The starting design was an antibody Fv against a MoxR family ATPase from Actinomycetes.

Target sequence: MHDRGVDPHDLDALGVRVVAGADDVAAGNEAINEVRVTDEIVGYIMALADETRTSPSLVLGVSPRGSAMLLRTSKAAAWLAGRDFVTPDDVKALLGPTWGHRLILRPEVELEGGTSDSILAGLADRIPVPG

Starting design: VH: QVQLVQSGAEVKKPGASVKVSCKASGYTFTDFWINWVRQATGQGLEWMGGMNPGTGDTGYAQKFQGRVTMTTNTAISTAYMELSSLRSEDTAVYYCVREVDYEYDGEGIYMLDPWGQGTLVTVSS VL: QSVLTQPPSASGTPGQRVTISCSGSSSNFGSKSLSWYQQLPGTAPKLLIYSVNKRPSGVPDRFSGSKSGTSASLAIGGLQSEDEADYYCAALDISRNGAIVFGGGTRLTVL

Computed backbone of the complex, before any changes:
Amino acid sequence: MHDRGVDPHDLDALGVRVVAGADDVAAGNEAINEVRVTDEIVGYIMALADETRTSPSLVLGVSPRGSAMLLRTSKAAAWLAGRDFVTPDDVKALLGPTWGHRLILRPEVELEGGTSDSILAGLADRIPVPG
Amino acid sequence: QVQLVQSGAEVKKPGASVKVSCKASGYTFTDFWINWVRQATGQGLEWMGGMNPGTGDTGYAQKFQGRVTMTTNTAISTAYMELSSLRSEDTAVYYCVREVDYEYDGEGIYMLDPWGQGTLVTVSS
Amino acid sequence: QSVLTQPPSASGTPGQRVTISCSGSSSNFGSKSLSWYQQLPGTAPKLLIYSVNKRPSGVPDRFSGSKSGTSASLAIGGLQSEDEADYYCAALDISRNGAIVFGGGTRLTVL
Repeated sequence: MHDRGVDPHDLDALGVRVVAGADDVAAGNEAINEVRVTDEIVGYIMALADETRTSPSLVLGVSPRGSAMLLRTSKAAAWLAGRDFVTPDDVKALLGPTWGHRLILRPEVELEGGTSDSILAGLADRIPVPG
Repeated sequence: QVQLVQSGAEVKKPGASVKVSCKASGYTFTDFWINWVRQATGQGLEWMGGMNPGTGDTGYAQKFQGRVTMTTNTAISTAYMELSSLRSEDTAVYYCVREVDYEYDGEGIYMLDPWGQGTLVTVSS
Repeated sequence: QSVLTQPPSASGTPGQRVTISCSGSSSNFGSKSLSWYQQLPGTAPKLLIYSVNKRPSGVPDRFSGSKSGTSASLAIGGLQSEDEADYYCAALDISRNGAIVFGGGTRLTVL
């Protein structure tokens, strides 16, 4: 089973529009670790992950390390935006880029035209945003 | 049989470095994180960090940031942990352990298994 | 690291049931990351319970796990002398970028 953790050299996985070189990502790793996150943000990520595991549309949902990955990409997005704290908008913006290619849809959902993006958009609509 | 076999015991002086190896067999090495956990005599288990051999991604405990480096050689299914600037309090048994973290059709699988046999590192003058 | 709190010791007599608690924060206890490890003297830890309440092959069914809120328990029924060991809970701490957190360990004595 593959780890869904953040790869600092895979800028597409981070979902940010700023193209950072490998040196920029490496220099930022320690600073990213220090970006502040509230219990409410962690709870939000866990609720989103829980929904992927119970979704009738999915064969493969998000594991605990997959949840850690979304937090890390959200911290990276906050850091690249010049902030030292994560917002719910960071998490929502990174849902697709972080989890989108890592979900496995049920075959009947795919045949009806369902996509990872549509399922994740549905999660974002249903799960209460903190604060 | 899924197995992690570690290198033998080491004796080091303060200020030196140690590199412990962990050879995996019986599974696809690049599919799972490898973590390193140490245990000083009579003490509990302390996570040091982990690495994804498939991506090269690492995560280190803050206590060891700057002193620990975790690498792999995927051609021989071997993980390495190097700890530098050794002090007497680094005397411990060092374990590698595979992390299984997997979700499928509503089922969650999460475990640390198997563990290597441990490598005693003694730091003394 | 997040603190997972275990009692430092527990005891029982052969045939009795013993429970060992593990308490943590909500960030340690989300999802299915909780596991339990048995460590016999002089040996590496051994997986005992995974994914909160599941037993690997070879672990007797007198070992069971449970979790409610931020508290988890390992139960050992029909206590035997070979159960004398150290027991650790562990969880993935999402709030600490996926650090693995261990409890302080519980030394179980069979009287």

Residues are numbered sequentially along each chain. All structures and binding effects here came from computed models of the interface, and none was measured.

The Fv sat around target R65, a helical residue. Heavy-chain W33 lay against it, heavy-chain E99 formed a salt bridge with it, and heavy-chain D101 and light-chain G98 hydrogen-bonded to it. CDR-H3 continued past target R53 to the loop containing V59. Light-chain S31, S33 and L92 gathered around target P64, while light-chain I94 rested on the target's helical M46, S67, A68 and L71.

## Variant 1: CDR-H3 and CDR-L3

Heavy-chain E99→P + light-chain G98→S was strongly disfavored by the calculation. Both original residues had held target R65, E99 through its charge and G98 through its backbone. The variant could not be placed reliably, so its contacts were unknown. Proline cannot form the salt bridge, a plausible cost, but the serine may also have contributed.

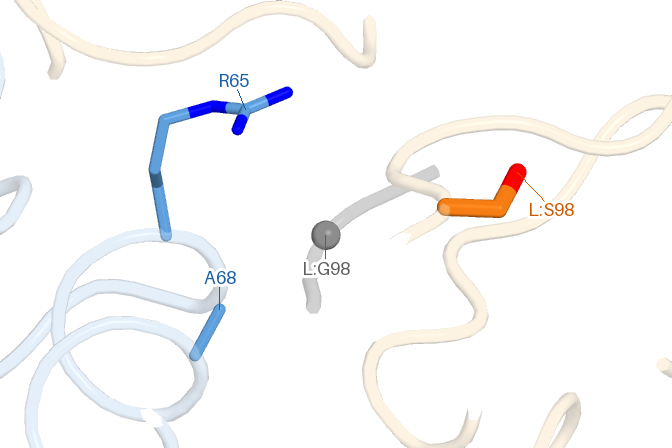
Light-chain G98→S overlaid on the earlier pose near target R65 and A68, with the old side chain gray, the new one orange and target residues blue. Only one of the repeated predictions is pictured each time, with dashes for its possible hydrogen bonds; the text counts only contacts that most of the models share.

## Variant 2: CDR-H3 and CDR-L3

Heavy-chain G106→H + light-chain L92→I left predicted binding essentially unchanged. The histidine reached target T54, where glycine had only grazed R53. The isoleucine kept leucine's contact with target P64 but lost R65. Gain and loss may have cancelled, and neither substitution was kept.

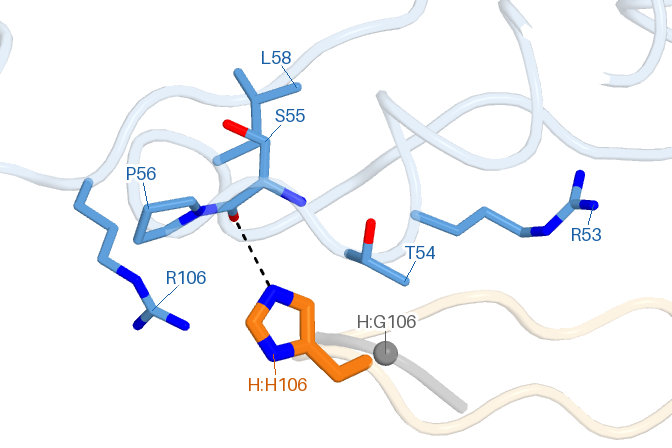
Heavy-chain G106→H beside target R53, T54 and S55.

## Variant 3: CDR-H2 and CDR-H3

Heavy-chain D57→R + E103→Y was predicted to stabilize the complex. D57 had made no lasting contact, whereas arginine lay along target M69 and R72, despite sharing the latter's charge. Y103 gave up glutamate's salt bridge with target R53 but still covered R53 and S63, adding P64 and a backbone hydrogen bond with G61.

Light-chain S31 and I94 also gained target M46 and V42, respectively. Broader packing apparently outweighed the poorer charge pairing, though neither substitution was tested alone. This became the best design so far.

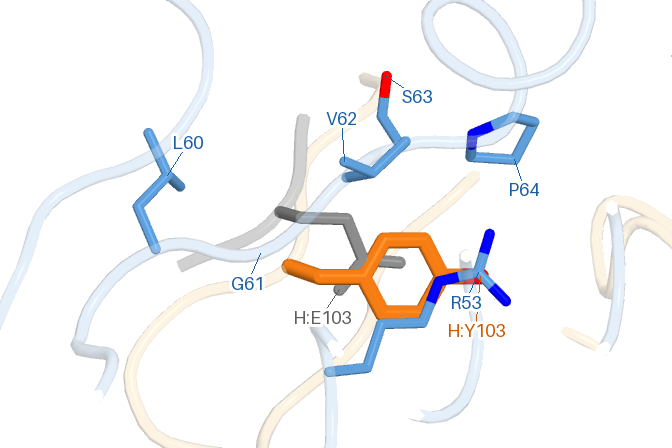
Heavy-chain E103→Y among target R53, G61, S63 and P64.

## Variant 4: CDR-H2 and CDR-H3

Heavy-chain R57→Y + D105→W underperformed the best design so far in silico. Tyrosine lost arginine's contacts with target M69 and R72. Tryptophan preserved the backbone hydrogen bond with target V59 and lay against V59 and R106, but gave up aspartate's salt bridge with R106. The added bulk probably failed to repay these losses, and both substitutions were dropped.

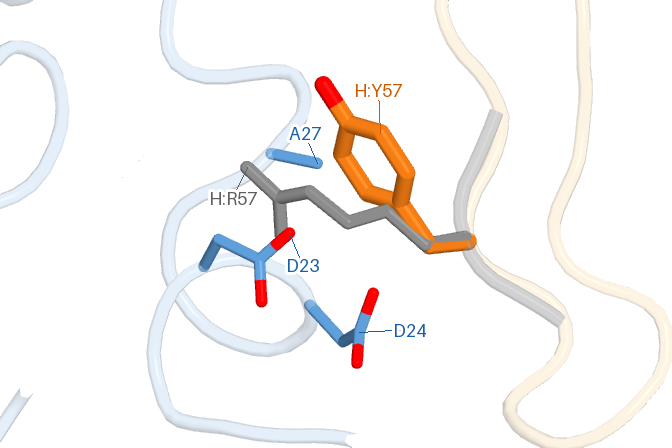
Heavy-chain R57→Y with target D23, D24 and A27, the old binder overlaid on the new pose.

## Variant 5: CDR-L1 and CDR-L3

Light-chain S26→R + G98→D was expected to hurt binding and was not kept. Serine had only skimmed the target, while arginine hydrogen-bonded to the backbone of target D39 and touched V42 and G43. D98 retained the backbone hydrogen bond to target R65 without gaining a salt bridge. The contacts did not explain the decline.

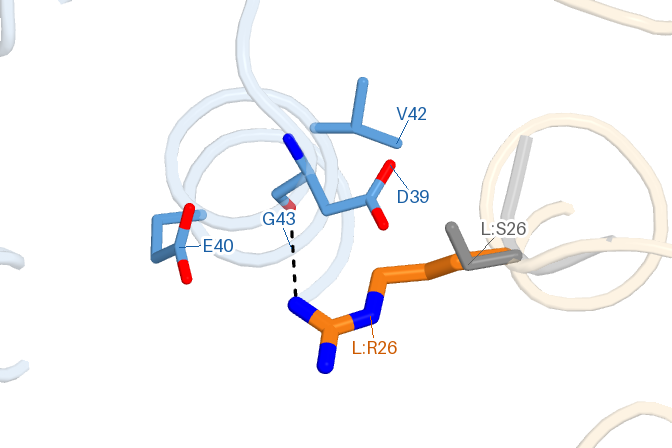
Light-chain S26→R near target D39, V42 and G43.

## Variant 6: CDR-L1

For light-chain S27→P + K32→Y, the calculation showed no real change. Proline settled against target V42, which serine had merely brushed. Lysine had paired with target D50 but sat near the positive R53; tyrosine instead lay on R53 and P64. The pose shifted, with heavy-chain Y104 gaining target L60 and heavy-chain Y110 losing P64, among other exchanges. The pair was set aside.

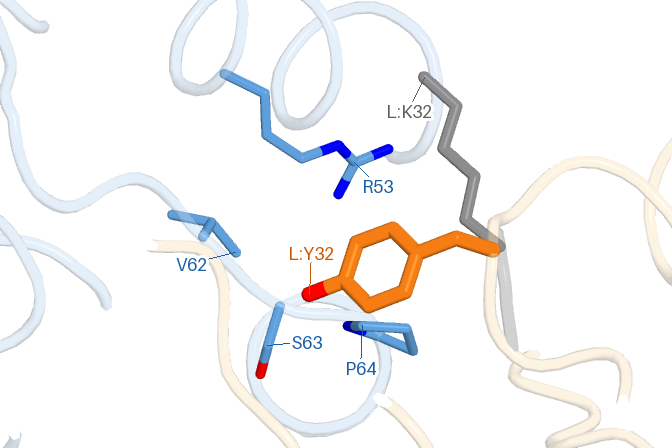
Light-chain K32→Y with target R53 and P64, the old binder overlaid on the new pose.

## Variant 7: CDR-H1 and CDR-L3

Heavy-chain W33→Q + light-chain G98→W was predicted to destabilize the complex severely. No dependable binding arrangement emerged. Glutamine removed the aromatic face that had lain against target R65, and tryptophan put a large ring where glycine's backbone had bonded to that same arginine. Either could have disrupted its surroundings.

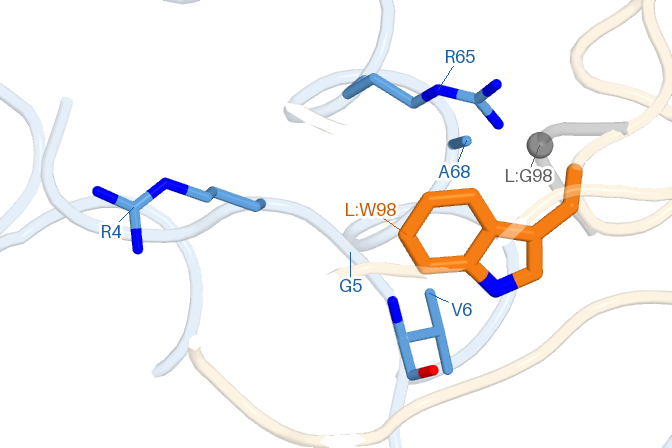
Light-chain G98→W near target R65 and A68.

## Variant 8: CDR-L1

The calculation disfavored light-chain S27→V + K32→N. Valine made contact with target V42, but asparagine lost the salt bridge to target D50 and found no steady partner. Removing the positive charge near target R53 was apparently not enough when nothing replaced lysine's contact.

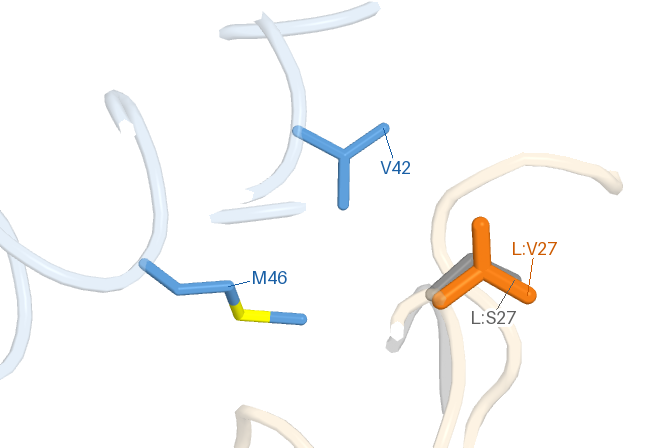
Light-chain S27→V by target V42 and M46, the old binder overlaid on the new pose.

## Variant 9: CDR-L2

Light-chain P56→A performed about the same in silico as the best design so far. Neither residue held a contact with the target, which probably explains the indifference. Proline stayed.

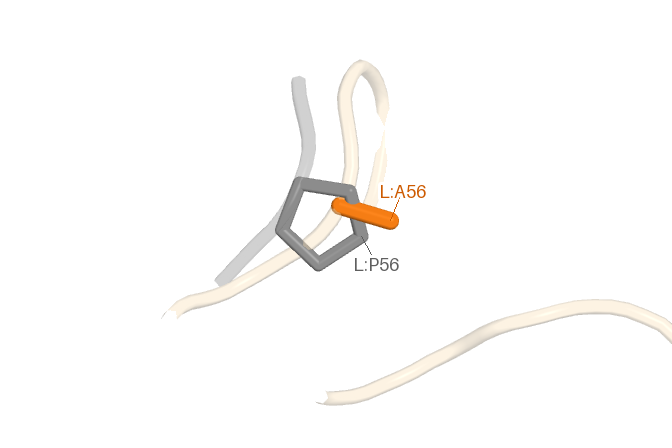
Light-chain P56→A, with no target residue close enough to draw.

## Variant 10: CDR-L1 and CDR-L3

Light-chain G30→A + I94→Y was predicted to diminish binding sharply, and its placement on the target was uncertain. Isoleucine had fitted among target V42, M46, S67, A68 and L71, a largely nonpolar patch that may be too tight for tyrosine. G30 had only grazed target M46, though adding a methyl group could also have strained its loop.

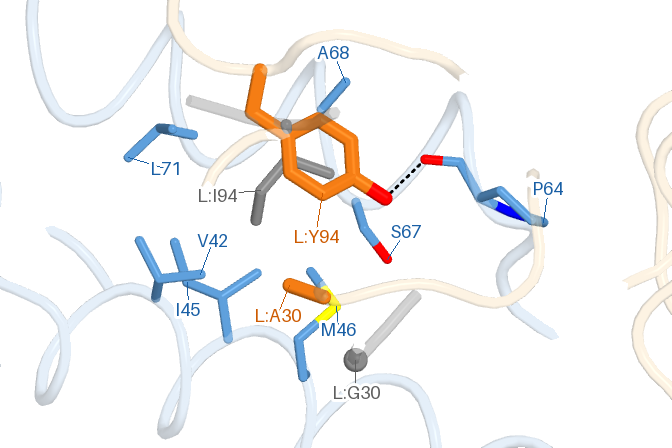
Light-chain I94→Y and G30→A with target V42, M46, S67, A68 and L71.

## Variant 11: CDR-H3 and CDR-L3

Heavy-chain Y103→Q + light-chain L92→Y was expected to hurt the interaction. Glutamine hydrogen-bonded to the backbone of target R53 and S55 but lost tyrosine's contacts with G61, S63 and P64. Y92 kept target P64 and reached M46 and R53, at the expense of R65.

The pose moved, and heavy-chain D101 lost its hydrogen bonds to target S63 and R65. The new contacts seem to have been a poor trade for these central ones, and the pair was dropped.

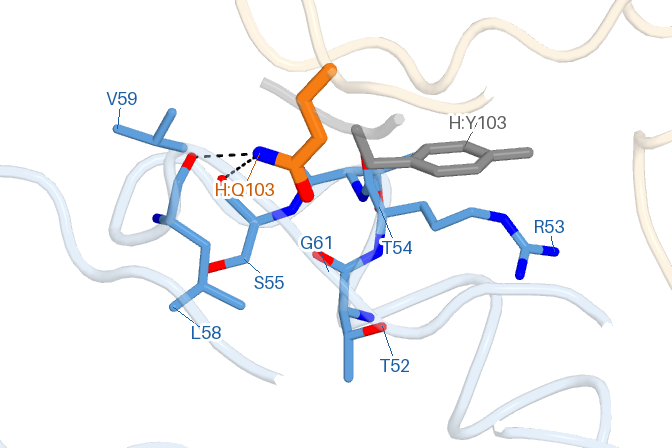
Heavy-chain Y103→Q with target R53, S55 and L58, the old binder overlaid on the new pose.

## Variant 12: CDR-H3 and CDR-L3

Heavy-chain Y102→W + light-chain G98→S underperformed by a wide margin in silico and yielded no trustworthy pose. Y102 had been only a marginal neighbor of target S63, while G98 had bonded to R65. Both variants carrying S98 had now fared this way, casting suspicion on the serine without isolating it. Size alone was an unlikely cause, since the larger D98 had kept the bond.

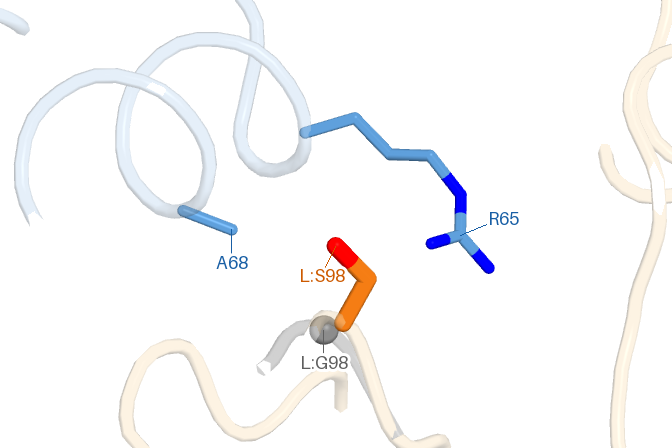
Light-chain G98→S beside target R65 and A68.

## Variant 13: CDR-L3

Light-chain I94→M + I100→W was heavily disfavored by the calculation. Methionine replaced the compact, branched side chain on the target patch around M46 and A68 with a longer, flexible one. Tryptophan added bulk where I100 had just reached target R65. Poor fit at either site was plausible, but the modelled complex was too uncertain to tell.

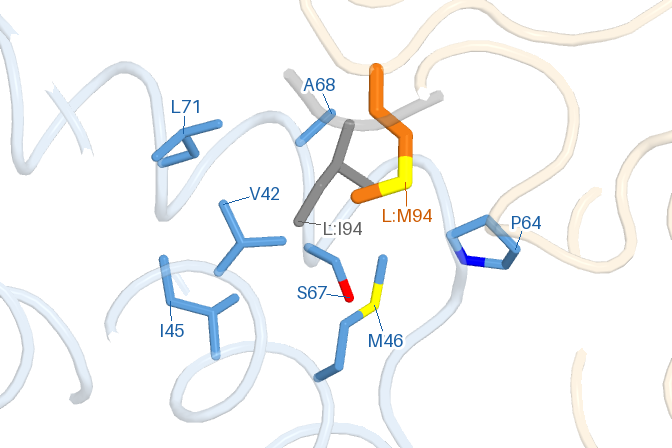
Light-chain I94→M facing target V42, M46, A68 and L71.

## Variant 14: CDR-L1

Light-chain K32→Y alone was predicted to boost binding. The ring lay on target R53 and P64, giving up the D50 salt bridge but removing a positive charge near R53. An aromatic face suits both arginine's flat guanidinium group and proline's ring, which likely explains the gain. Heavy-chain Y104 and D105 also gained packing on target L60 and V59, respectively.

This became the best design so far. The comparison suggests that light-chain S27→P had offset the tyrosine's benefit in variant 6.

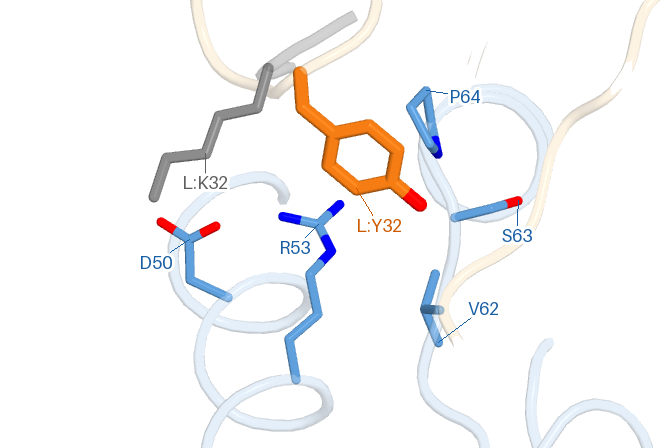
Light-chain K32→Y among target D50, R53 and P64.

## Variant 15: CDR-H3 and CDR-L3

Heavy-chain M111→L + light-chain S95→I outperformed the best design so far in silico, and both were carried forward. Isoleucine rested on target V42, which serine had barely reached, extending the nonpolar contact beside light-chain I94. Light-chain N97 exchanged hydrogen bonds to target N33 and K75 for packing on R72. Neither residue at heavy-chain 111 engaged the target, so I95 was the likelier contributor, although an indirect effect of L111 remained possible.

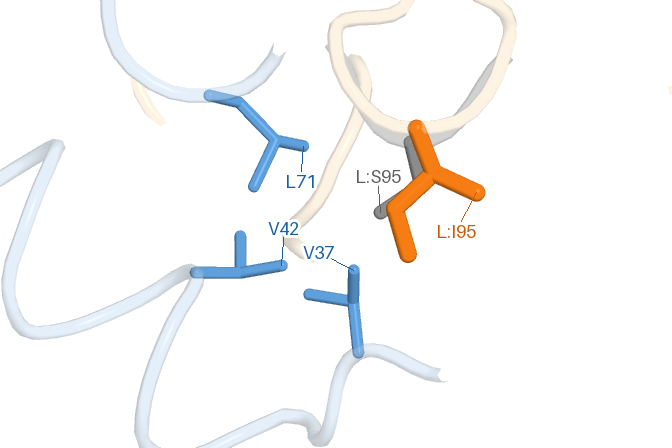
Light-chain S95→I near target V37, V42 and L71.

## Variant 16: CDR-L3

Light-chain I94→L + I95→V was predicted to destabilize the complex greatly. Leucine kept target M46, S67 and A68 but lost V42 and L71, and the shorter valine only skimmed V42. Light-chain N97 regained its earlier hydrogen bonds without rescuing the variant. Since both substitutions were conservative, this patch appeared to demand a particular shape as well as hydrophobicity.

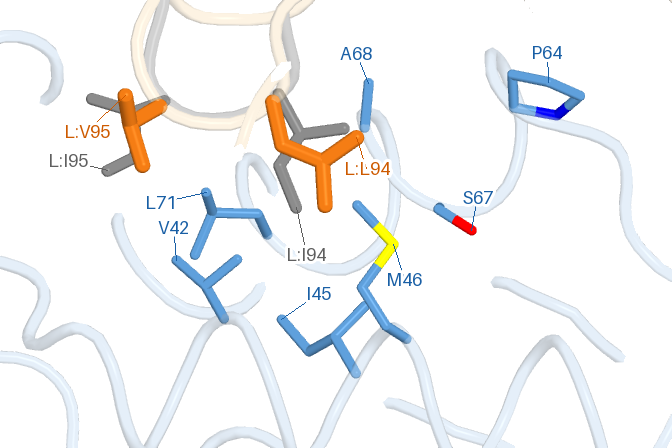
Light-chain I94→L and I95→V with target V42, M46, A68 and L71.

## Variant 17: CDR-H2 and CDR-L1

Heavy-chain R57→W + light-chain Y32→D was expected to hurt binding badly. Tryptophan touched target M69 and R72, where arginine by then held only M69. Aspartate lost tyrosine's contacts with target R53 and P64 and formed no salt bridge in return. Given variant 14, losing that ring was the more likely cause.

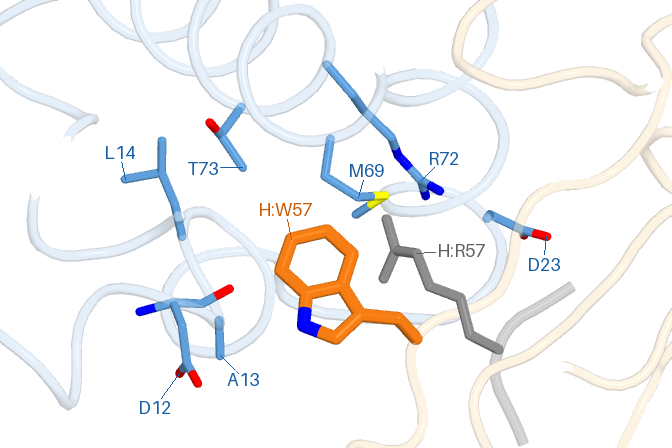
Heavy-chain R57→W near target M69 and R72.

## The final design

The best design overall was variant 15, carrying heavy-chain D57→R + E103→Y + M111→L and light-chain K32→Y + S95→I. Its interface was modelled with confidence, and it far outperformed the starting design in silico.

Final design: VH: QVQLVQSGAEVKKPGASVKVSCKASGYTFTDFWINWVRQATGQGLEWMGGMNPGTGRTGYAQKFQGRVTMTTNTAISTAYMELSSLRSEDTAVYYCVREVDYYYDGEGIYLLDPWGQGTLVTVSS VL: QSVLTQPPSASGTPGQRVTISCSGSSSNFGSYSLSWYQQLPGTAPKLLIYSVNKRPSGVPDRFSGSKSGTSASLAIGGLQSEDEADYYCAALDIIRNGAIVFGGGTRLTVL

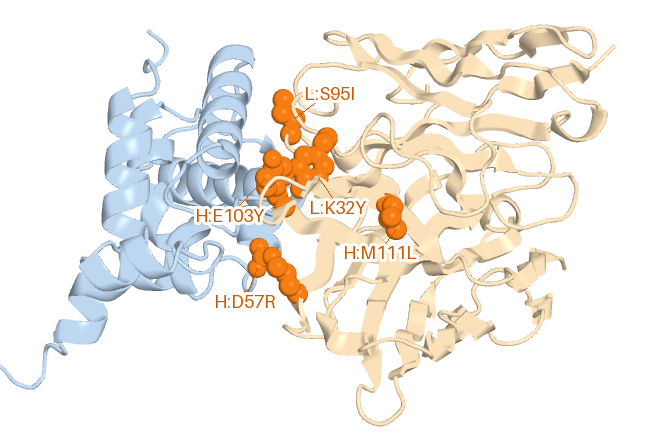
The whole final complex, with the target pale blue, the binder pale orange and side chains that differ from the start as orange spheres.

## What this target wants

The predictions favored keeping target R65 enclosed by aromatic heavy-chain W33, acidic heavy-chain E99 and D101, and light-chain L92 and G98. At target R53 and P64 they favored aromatic packing, most clearly from light-chain Y32 and probably from heavy-chain Y103. The patch around target V42, M46 and L71 was best served by isoleucines at light-chain 94 and 95. Support came from heavy-chain R57 on target M69, Y104 on the V59–L60 loop, and acidic D105 paired with target R106.

The calculations argued against small polar residues at light-chain 32, any tested replacement of light-chain G98 or I94, and removing heavy-chain W33 or E99. Those warnings all came from paired substitutions, so individual blame remained uncertain. New contacts at the rim did not by themselves improve predicted binding; the favored designs added close packing while leaving the hold on target R65 intact.